# Substitutions in a minibinder against archaeal ribosomal protein uS9

The target is the archaeal small ribosomal subunit protein uS9.

Target sequence: MSKIINTSGKKKTAVARATVKEGKGRIRINSVPLEIYGTELSRLKISEPLLLLPGITDEIDISVEVQGGGYMGQADAIRTAIGRGILNWYNDPKIKDAYLAYDRTLLVNDSRQKEAKKPHGRGARKKFQKSYR

Starting binder, 73 residues: QSEIEELLDEQLRKAKGERQEKIIRKLIRILRYPEHFSSKLVDAIRHALRRILKRGGLSDEIREEIEEVLREQ

Here is the predicted structure of the unmutated complex.
């Protein structure tokens, strides 16, 4: 019987569920290969757990089903589901330490239903565009 | 040298040819969105790309892509 790992991630209202099994390094989001999924920024954010650990997915396949929220929240939810999936597949404290040293949200849902109008500038972004690129 | 930088250096040392070029191009793409990634990751990427340049053995095309993105930083 083949090993199968199921994990999840959430951001705002977005929910992602990852399935990890033995494979050839294929990653799909809602049946779409990661290489063509979403925007370039979304793909790069989703790739962070892969980037930190060279070759980590060479012998596994990851399928993610994501729903709810917007595309930004979905990318974050997928990112966490994959990070958890990889950690649980290998169950290796070195992987956990690397992910936590980089960004806790690779392993922990740190998203709450925060409104965009909070004082830290989201609701006033039109007045503070001077620091965007 | 951060833990992230050490991980990137190891990845670049182990990879060869086309695989290494794919890794390098992904790192270059991240540097085009520096405000969307942690400063720790962005700094580590810059340092790793500078080190792989010093090692040599890169195609002219990849070397020029690295040099271009580092000049823009």
């Amino acid at each position: 019987m083949s090993k199968i790992i199921n994990t999840s991630g959430k951001k705002k209202t977005a929910v992602a569920r990852a399935t990890v099994k033995e494979g050839k390094g294929r990653i799909r989001i809602n049946s779409v290969p990661l290489e063509i999924y979403g925007t370039e920024l979304s793909r790069l954010k989703i790739s962070e757990p892969l980037l930190l650990l060279p070759g980590i997915t060479d012998e596994i396949d990851i399928s993610v089903e994501v729903q709810g929220g917007g595309y930004m929240g979905q990318a974050d939810a997928i990112r966490t589901a994959i990070g958890r999936g990889i950690l649980n597949w290998y169950n290796d404290p070195k992987i956990k330490d690397a992910y936590l040293a980089y960004d806790r949200t690779l392993l922990v849902n740190d998203s709450r239903q925060k409104e965009a109008k909070k004082p830290h500038g989201r609701g006033a972004r039109k007045k503070f565009q001077k620091s965007y690129r | 040298q951060s833990e992230i930088e050490e991980l990137l250096d190891e990845q670049l040392r182990k990879a060869k040819g086309e695989r290494q070029e794919k890794i390098i191009r992904k790192l270059i793409r991240i540097l085009r969105y520096p405000e969307h990634f942690s400063s720790k990751l962005v700094d580590a990427i810059r340092h790793a790309l500078r080190r792989i340049l010093k090692r040599g053995g890169l195609s002219d095309e990849i070397r020029e892509e690295i040099e271009e993105v580092l000049r823009e930083q």

All structures and binding outcomes here come from computation, and none from experiment.

1. Let's talk about Y33V+E35D+L41Y. It is predicted to hurt binding. In the starting design, binder loop residue Y33 hydrogen-bonds to target E40 and lies against target L41 and L44. Valine cannot make that bond and only grazes the leucines. Binder position 41, in helix 3, still meets target Y102 as a tyrosine, but binder L27 loses target L51, and position 35 has no lasting contact either way. The shortened side chain at 33 is a plausible culprit, though the tyrosine at 41 may share the blame.

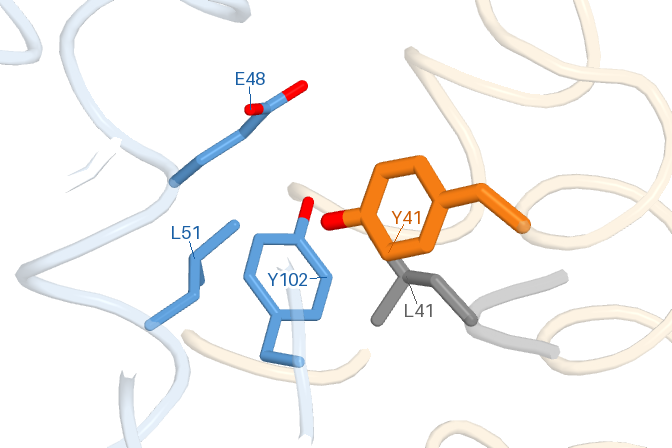
L41Y near target E48, L51 and Y102, with the old side chain in gray, the new one in orange and target residues in blue. Throughout, dashed lines are the polar contacts of just the one model drawn; only those that persist from model to model count as bonds in the text.

2. In the L8E+E35K variant, the predicted interaction is greatly weakened. No reliable binding arrangement emerges. Neither binder L8, in helix 1, nor binder E35 holds a steady contact with the target beforehand, so the contacts don't explain the loss. Replacing a leucine with a charge could disturb the binder's own core, but that is conjecture.

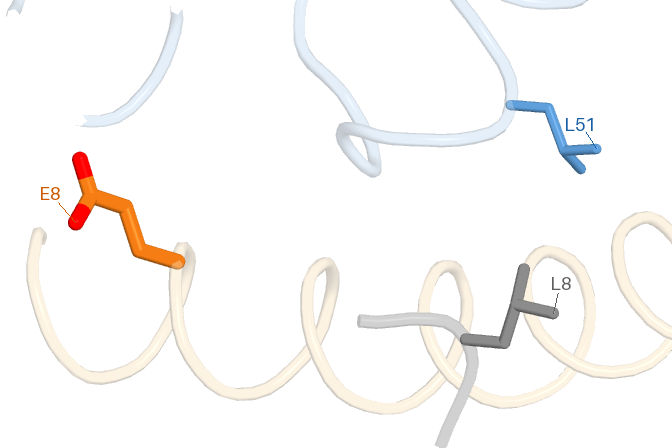
L8E near target L51, with the variant superposed on the earlier pose.

3. Once R19K+Y33R+E35Q is made, the binder is expected to grip the target more loosely than the incumbent, which is still the starting design. Binder R19, in helix 2, forms a salt bridge with target D58, which the shorter lysine scarcely reaches. Arginine at 33 pairs with target E40 but gives up the tyrosine's contact with target L41 and L44, while Q35 stays uninvolved. The new ion pair apparently fails to cover these losses.

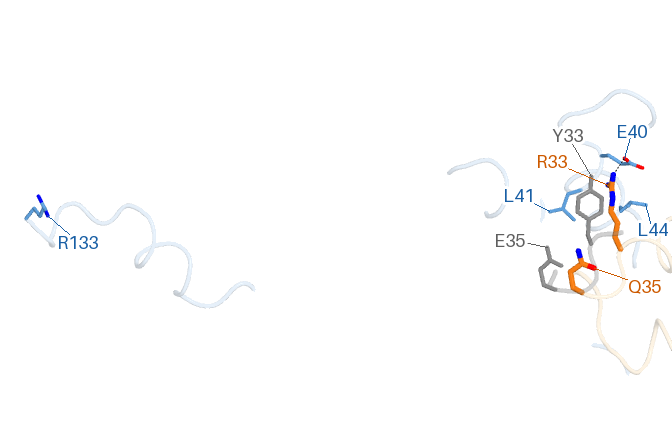
Y33R and E35Q with target E40, L41, L44 and R133.

4. If E35R+F37A is engineered into this binder, the target is predicted to find it a much looser partner. The complex can no longer be placed with confidence. Binder F37 projects from the loop onto target L41, L44, K45 and E48, and alanine removes that whole ring. This is the natural suspect, although E35R also reverses a nearby charge and the two effects cannot be separated.

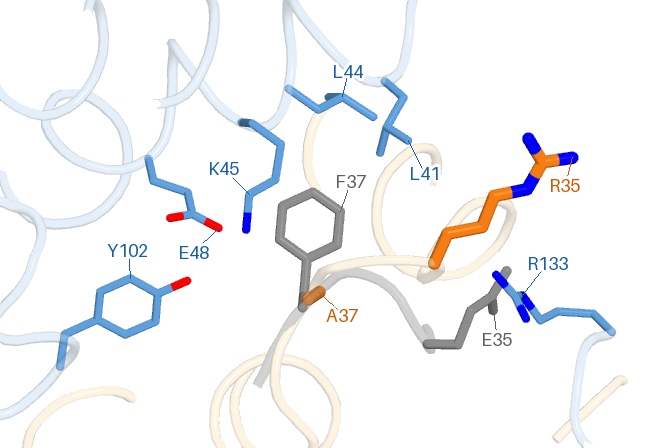
F37A and E35R, superposed on the earlier pose, with target L41, L44, K45, E48, Y102 and R133.

5. Next comes K26N+H36M+F37K, which badly hurts predicted binding. Again the model settles on no convincing complex. In the incumbent, binder K26 lies along target S47 and L51, and binder H36 touches target L41 while making a backbone hydrogen bond to target K45. Lysine at 37 would put a positive charge where a ring covered leucines, close to target K45. That fits a need for an aromatic residue here, but all three substitutions alter interface positions.

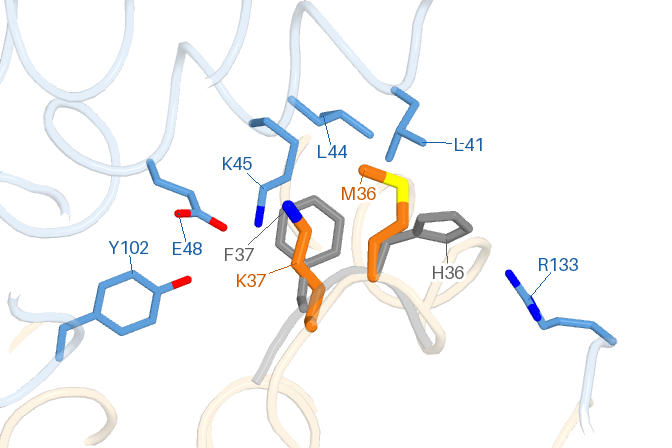
F37K and H36M, superposed on the earlier pose, with target L41, L44, K45, E48, Y102 and R133.

6. In the L41M variant, the predicted interaction is strengthened. Methionine keeps the leucine's contact with target Y102, and binder Q11, in helix 1, now also reaches target L51. A flexible, unbranched side chain may let the binder settle a little closer to this nonpolar surface. The substitution is carried forward, and this variant becomes the incumbent.

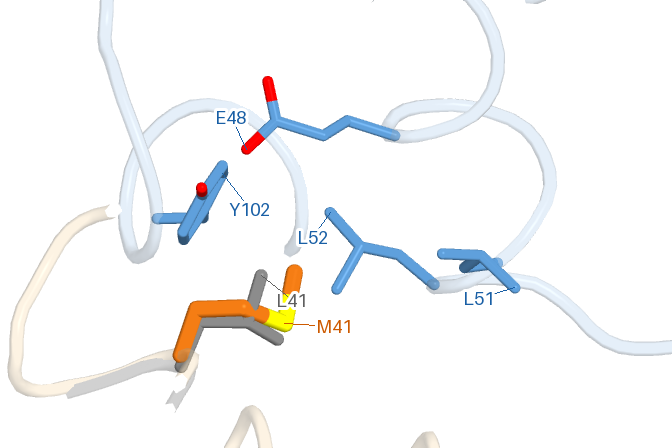
L41M with target E48, L51, L52 and Y102.

7. With M41Y, the binder is expected to hold the target far more loosely. The tyrosine touches target L52 as well as Y102, and binder I23 picks up target P54. Elsewhere, however, binder Q11 loses target L51, binder K26 loses target S47 and binder I30 loses target L44. The rigid ring probably props the surfaces apart, so the substituted residue gains contact while the interface as a whole suffers. M41 stays.

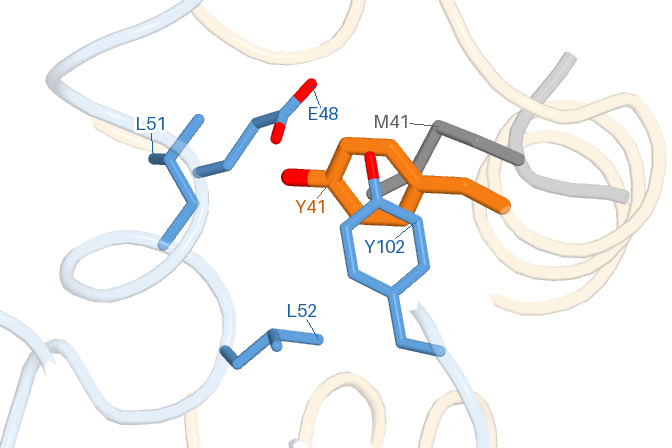
M41Y with target E48, L51, L52 and Y102.

8. Introducing L7A+Q11F+K26M should, by prediction, make the binder a much looser partner. Binder L7 rests on target A98, whereas the alanine touches target P54 instead. Phenylalanine at 11 meets the same target L51 and P54 that glutamine does. Methionine at 26 keeps target L51 but drops L44 and S47, and binder I4 gains target L52. Extra hydrophobicity at 11 and 26 finds no new partners, and the smaller residue at 7 may leave helix 1 poorly seated.

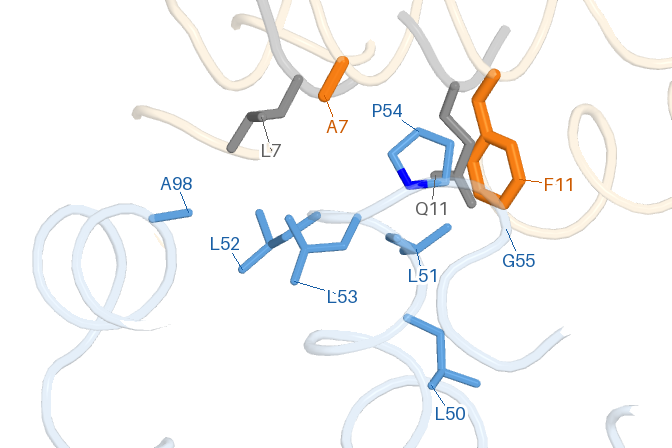
Q11F and L7A with target L50 through G55 and A98.

9. Now consider E10D+F37Y+M41L. It helps predicted binding greatly. The binder also shifts on the target. Binder E10 has no steady partner, but D10 forms a salt bridge with target K94. The ring at 37 moves from target L41, L44, K45 and E48 to sit on L44 and L51, and the restored binder L41 meets target L51 in place of Y102. Helix 1 engages more fully, with binder I4 adding target L52 and A98 and binder E3 adding target D97. Binder Q11 gives up its packing against target L51 and P54, and binder K26 leaves target S47. Since M41L merely returns to the starting residue, the gain presumably involves E10D, F37Y or both. This variant is the new incumbent, and later substitutions act on its shifted pose.

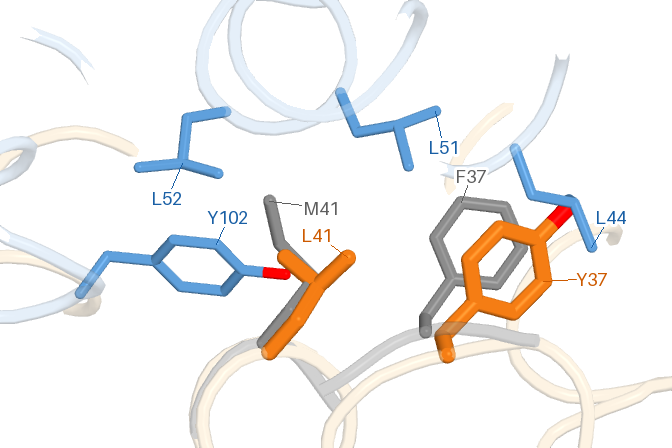
F37Y and M41L with target L44, L51, L52 and Y102, the old binder superposed on the new pose.

10. In the E3D+L27I variant, the computed interaction is severely weakened. No dependable pose is found. Binder E3 lies against target D97 and A101, while binder L27 only brushes target P54. Aspartate offers less aliphatic surface and might hold its charge awkwardly near target D97, and a beta-branched isoleucine might unsettle helix 2. The sparse contacts don't account for so large a drop.

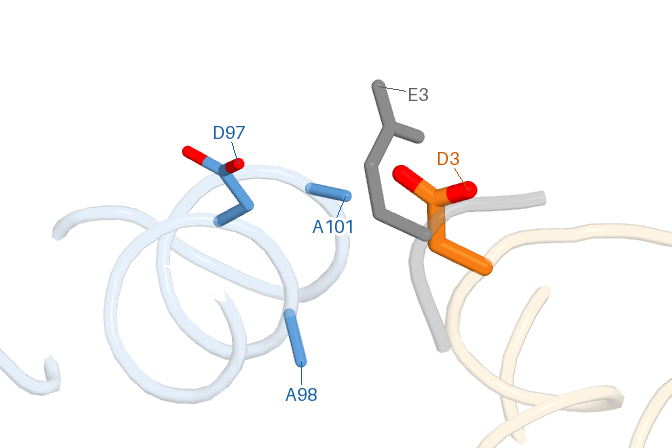
E3D with target D97, A98 and A101.

11. Once I4F+L7K+K26L is in place, the modelled grip is far looser than the incumbent's. The binder has no well-defined position on the target. Binder I4 now nestles among target L52, A98, A101 and Y102, and binder L7 among target L52, L53, K94, I95 and A98. Phenylalanine may crowd the first site, and lysine would bring a charge into the largely nonpolar second, beside target K94. Leucine at 26 also cannot make the lysine side chain's kind of hydrogen bond, and binder K26 bonds to the backbone of target P54. Any of these could be damaging.

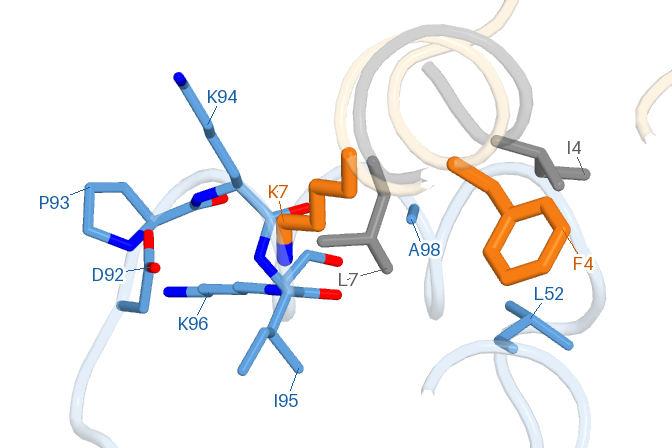
L7K and I4F, superposed on the earlier pose, with target L52, D92 through K96 and A98.

12. If K26R+Y37W is built in, the target is predicted to find the binder a looser partner. Locally both substitutions look comfortable. Arginine keeps the packing and backbone hydrogen bond to target P54 and adds a salt bridge with target D58, and tryptophan covers target L44 and L51 as tyrosine does. Yet binder I4 loses target A98. The added bulk may tilt the binder enough to loosen helix 1.

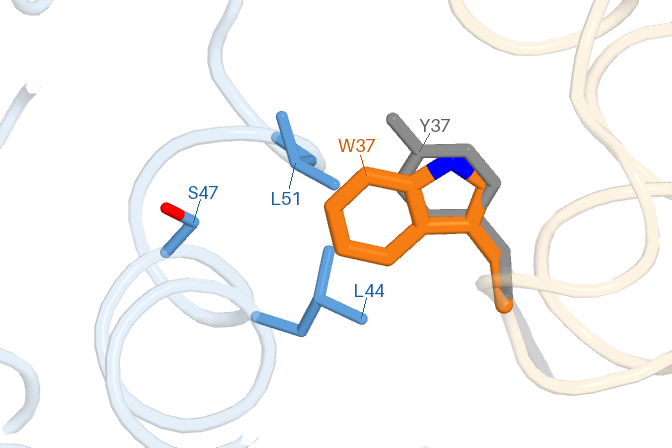
Y37W with target L44, S47 and L51.

13. Let's turn to I4F+R19M+L27R. It is predicted to hurt binding badly. No trustworthy complex results. In the incumbent, binder R19 hydrogen-bonds to the backbone of target G55 and forms salt bridges with target D58 and E59, a role methionine cannot fill. Arginine at 27 places a charge at the nonpolar edge of the interface, by target P54. I4F recurs from variant 11, which makes crowding at that site plausible, but it appears only alongside other disruptive changes.

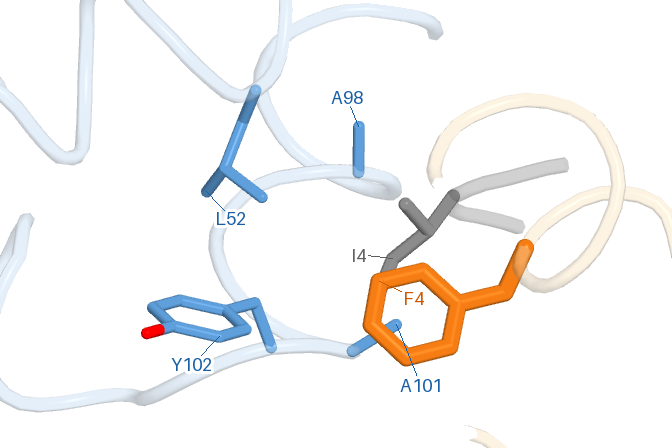
I4F with target L52, A98, A101 and Y102.

14. In the I23N variant, the predicted interaction is much weaker. Binder I23, in helix 2, covers P54 and G55 in a target loop, and asparagine retains only P54. The effect spreads to helix 1, where binder I4 loses target L52, L8 loses target P54 and Q11 loses its hydrogen bond to the target L52 backbone. New contacts from binder Q11 to target P54 and from binder L41 to target Y102 do not compensate. As a lone substitution, this is good evidence that a nonpolar side chain at 23 helps seat both helices against the loop.

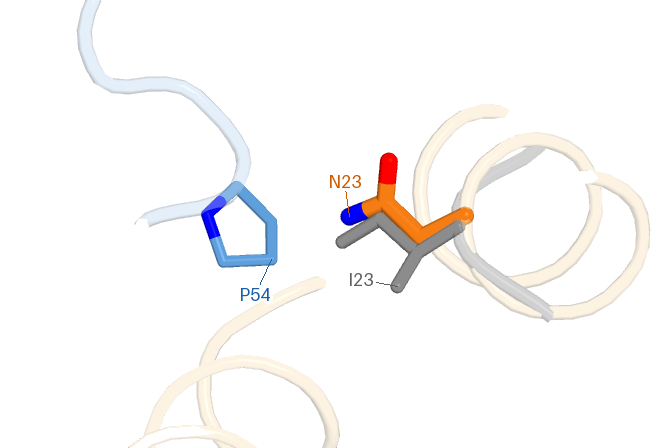
I23N with target P54, the old binder superposed on the new pose.

15. With E3P+Y33R, the binder is expected to grip more tightly than the incumbent does. Proline keeps the glutamate's contacts with target D97 and A101. It removes a negative charge beside that aspartate, and proline is usually well tolerated in the first turn of a helix. In this pose binder position 33 has no steady target contact as either residue, so Y33R no longer sacrifices the packing it did in variant 3. Binder S38 loses a hydrogen bond to target Y102. Charge relief is a reasonable guess, but the contacts show no clear source for the gain. Both substitutions are carried forward in the new incumbent.

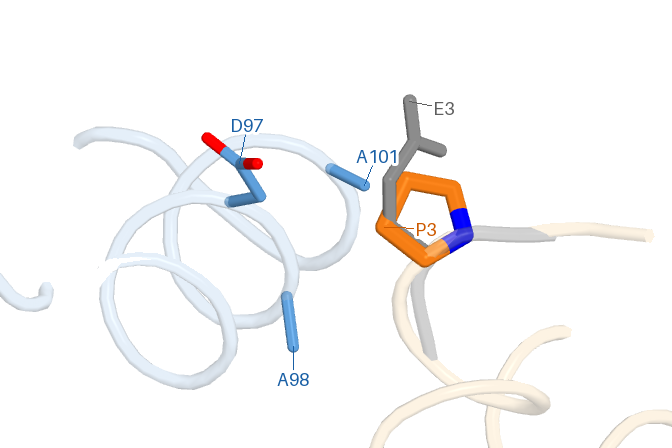
E3P with target D97, A98 and A101.

16. If H36L is introduced, the target is predicted to find the binder an essentially unchanged partner. Histidine and leucine both lie against target L44 from the binder's loop. The position seems to need only a modest surface to rest there, with no benefit from greater hydrophobicity. The incumbent keeps H36.

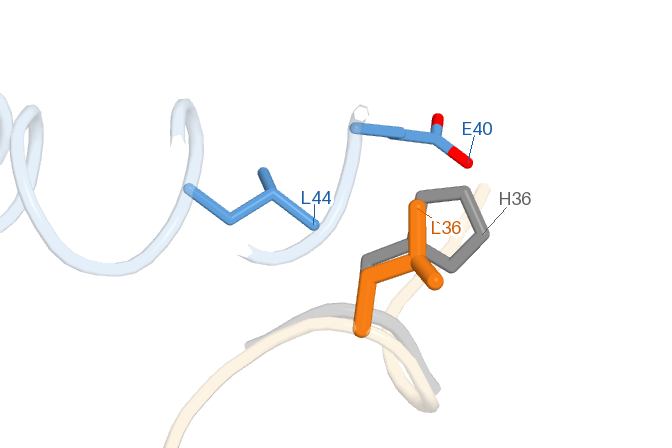
H36L with target E40 and L44.

17. Take I4V+Y37I+L41F. It hurts predicted binding considerably. Valine at 4 no longer reaches target A101, and isoleucine at 37 keeps target L44 but loses L51. Phenylalanine at 41 extends beyond target L51 to L52 and Y102, yet binder K40 loses its hydrogen bond to the target Y102 backbone. This echoes variant 7, where a ring at 41 gains contacts at its neighbors' expense, though here the trimmed side chains at 4 and 37 may matter as much.

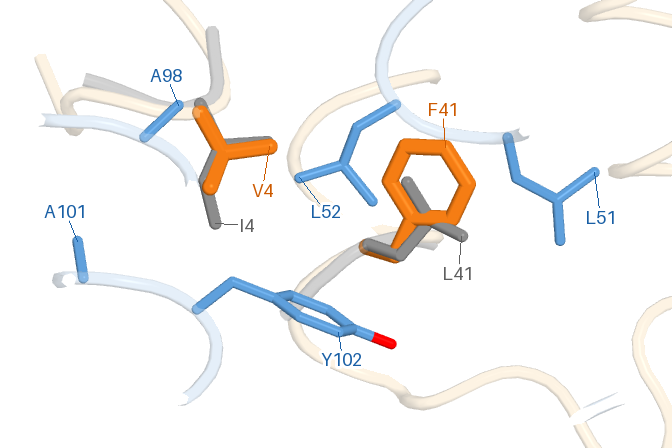
I4V and L41F with target L51, L52, A98, A101 and Y102.

18. In the Q11A+R13H+R19Y variant, the predicted interaction is greatly weakened. Binder Q11 hydrogen-bonds to the backbone of target L52 and G55 and lies against L53, whereas alanine only skims target P54. Tyrosine at 19 keeps a hydrogen bond to the target G55 backbone and rests on that residue, but forfeits the salt bridge with target E59. Binder K26 also slips off target P54. R13H removes a positive charge near target K94, binder P3 gains target A98 and binder S38 regains its bond to target Y102. These apparent benefits are probably outweighed by the lost polar anchors at 11 and 19.

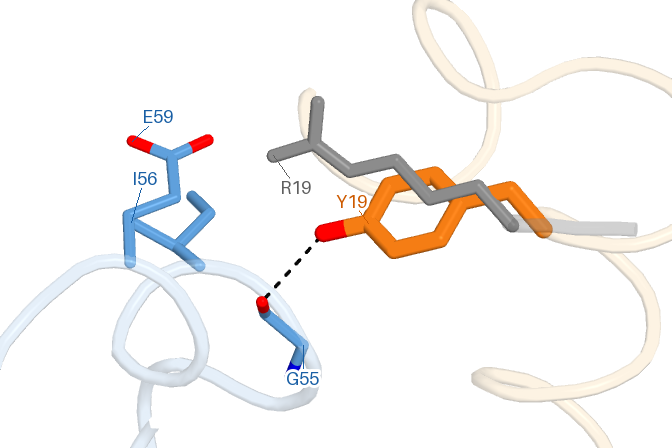
R19Y with target G55, I56 and E59.

The best design overall is variant 15, which differs from the start by E3P+E10D+Y33R+F37Y. It is predicted to bind far better than the starting design, and its interface is modelled with confidence.

Final binder: QSPIEELLDDQLRKAKGERQEKIIRKLIRILRRPEHYSSKLVDAIRHALRRILKRGGLSDEIREEIEEVLREQ

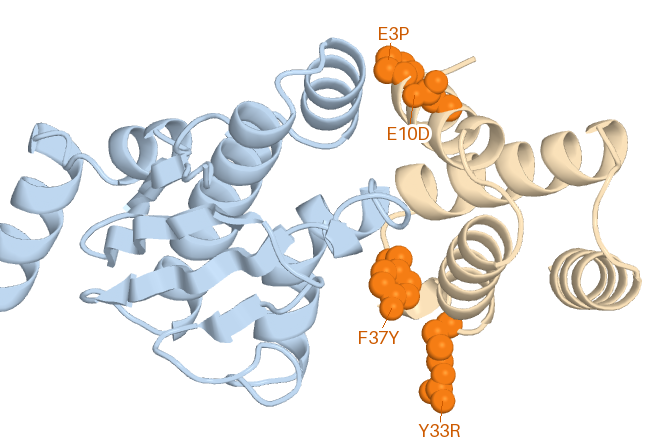
The whole final complex, with the target in pale blue, the binder in pale orange and the side chains that differ from the start as orange spheres.

The predictions favor a binder that covers the target's nonpolar surface with closely fitting side chains. In helix 1, binder I4 and L7 fill the space around target L52, L53, I95, A98, A101 and Y102, and medium-sized aliphatic residues appear to suit both positions. Binder I23 needs to be nonpolar over target P54 and G55, with binder L8 and L27 helping to enclose the proline. Target L44 and L51 are best served by tyrosine at binder 37, supported by binder I30 and L41, while position 36 accepts histidine or leucine.

Around this core, the favored design uses polar side chains to catch exposed backbone and complementary charges. Binder Q11 bonds to the backbone of target L52 and G55, and binder K40 to that of target A101 and Y102. Binder R19, K22 and K26 meet the acidic target D58 and E59, binder D10 pairs with target K94, and an uncharged proline at binder 3 sits beside target D97.

The clearest things to avoid, each seen in a lone substitution, are asparagine at 23 and tyrosine at 41. The combined variants also argue, less decisively, against resizing I4, shrinking or charging L7, removing the ring at 37, and replacing Q11 or R19. An added contact at one position is of little predicted value if it pulls the rest of the binder away from the target.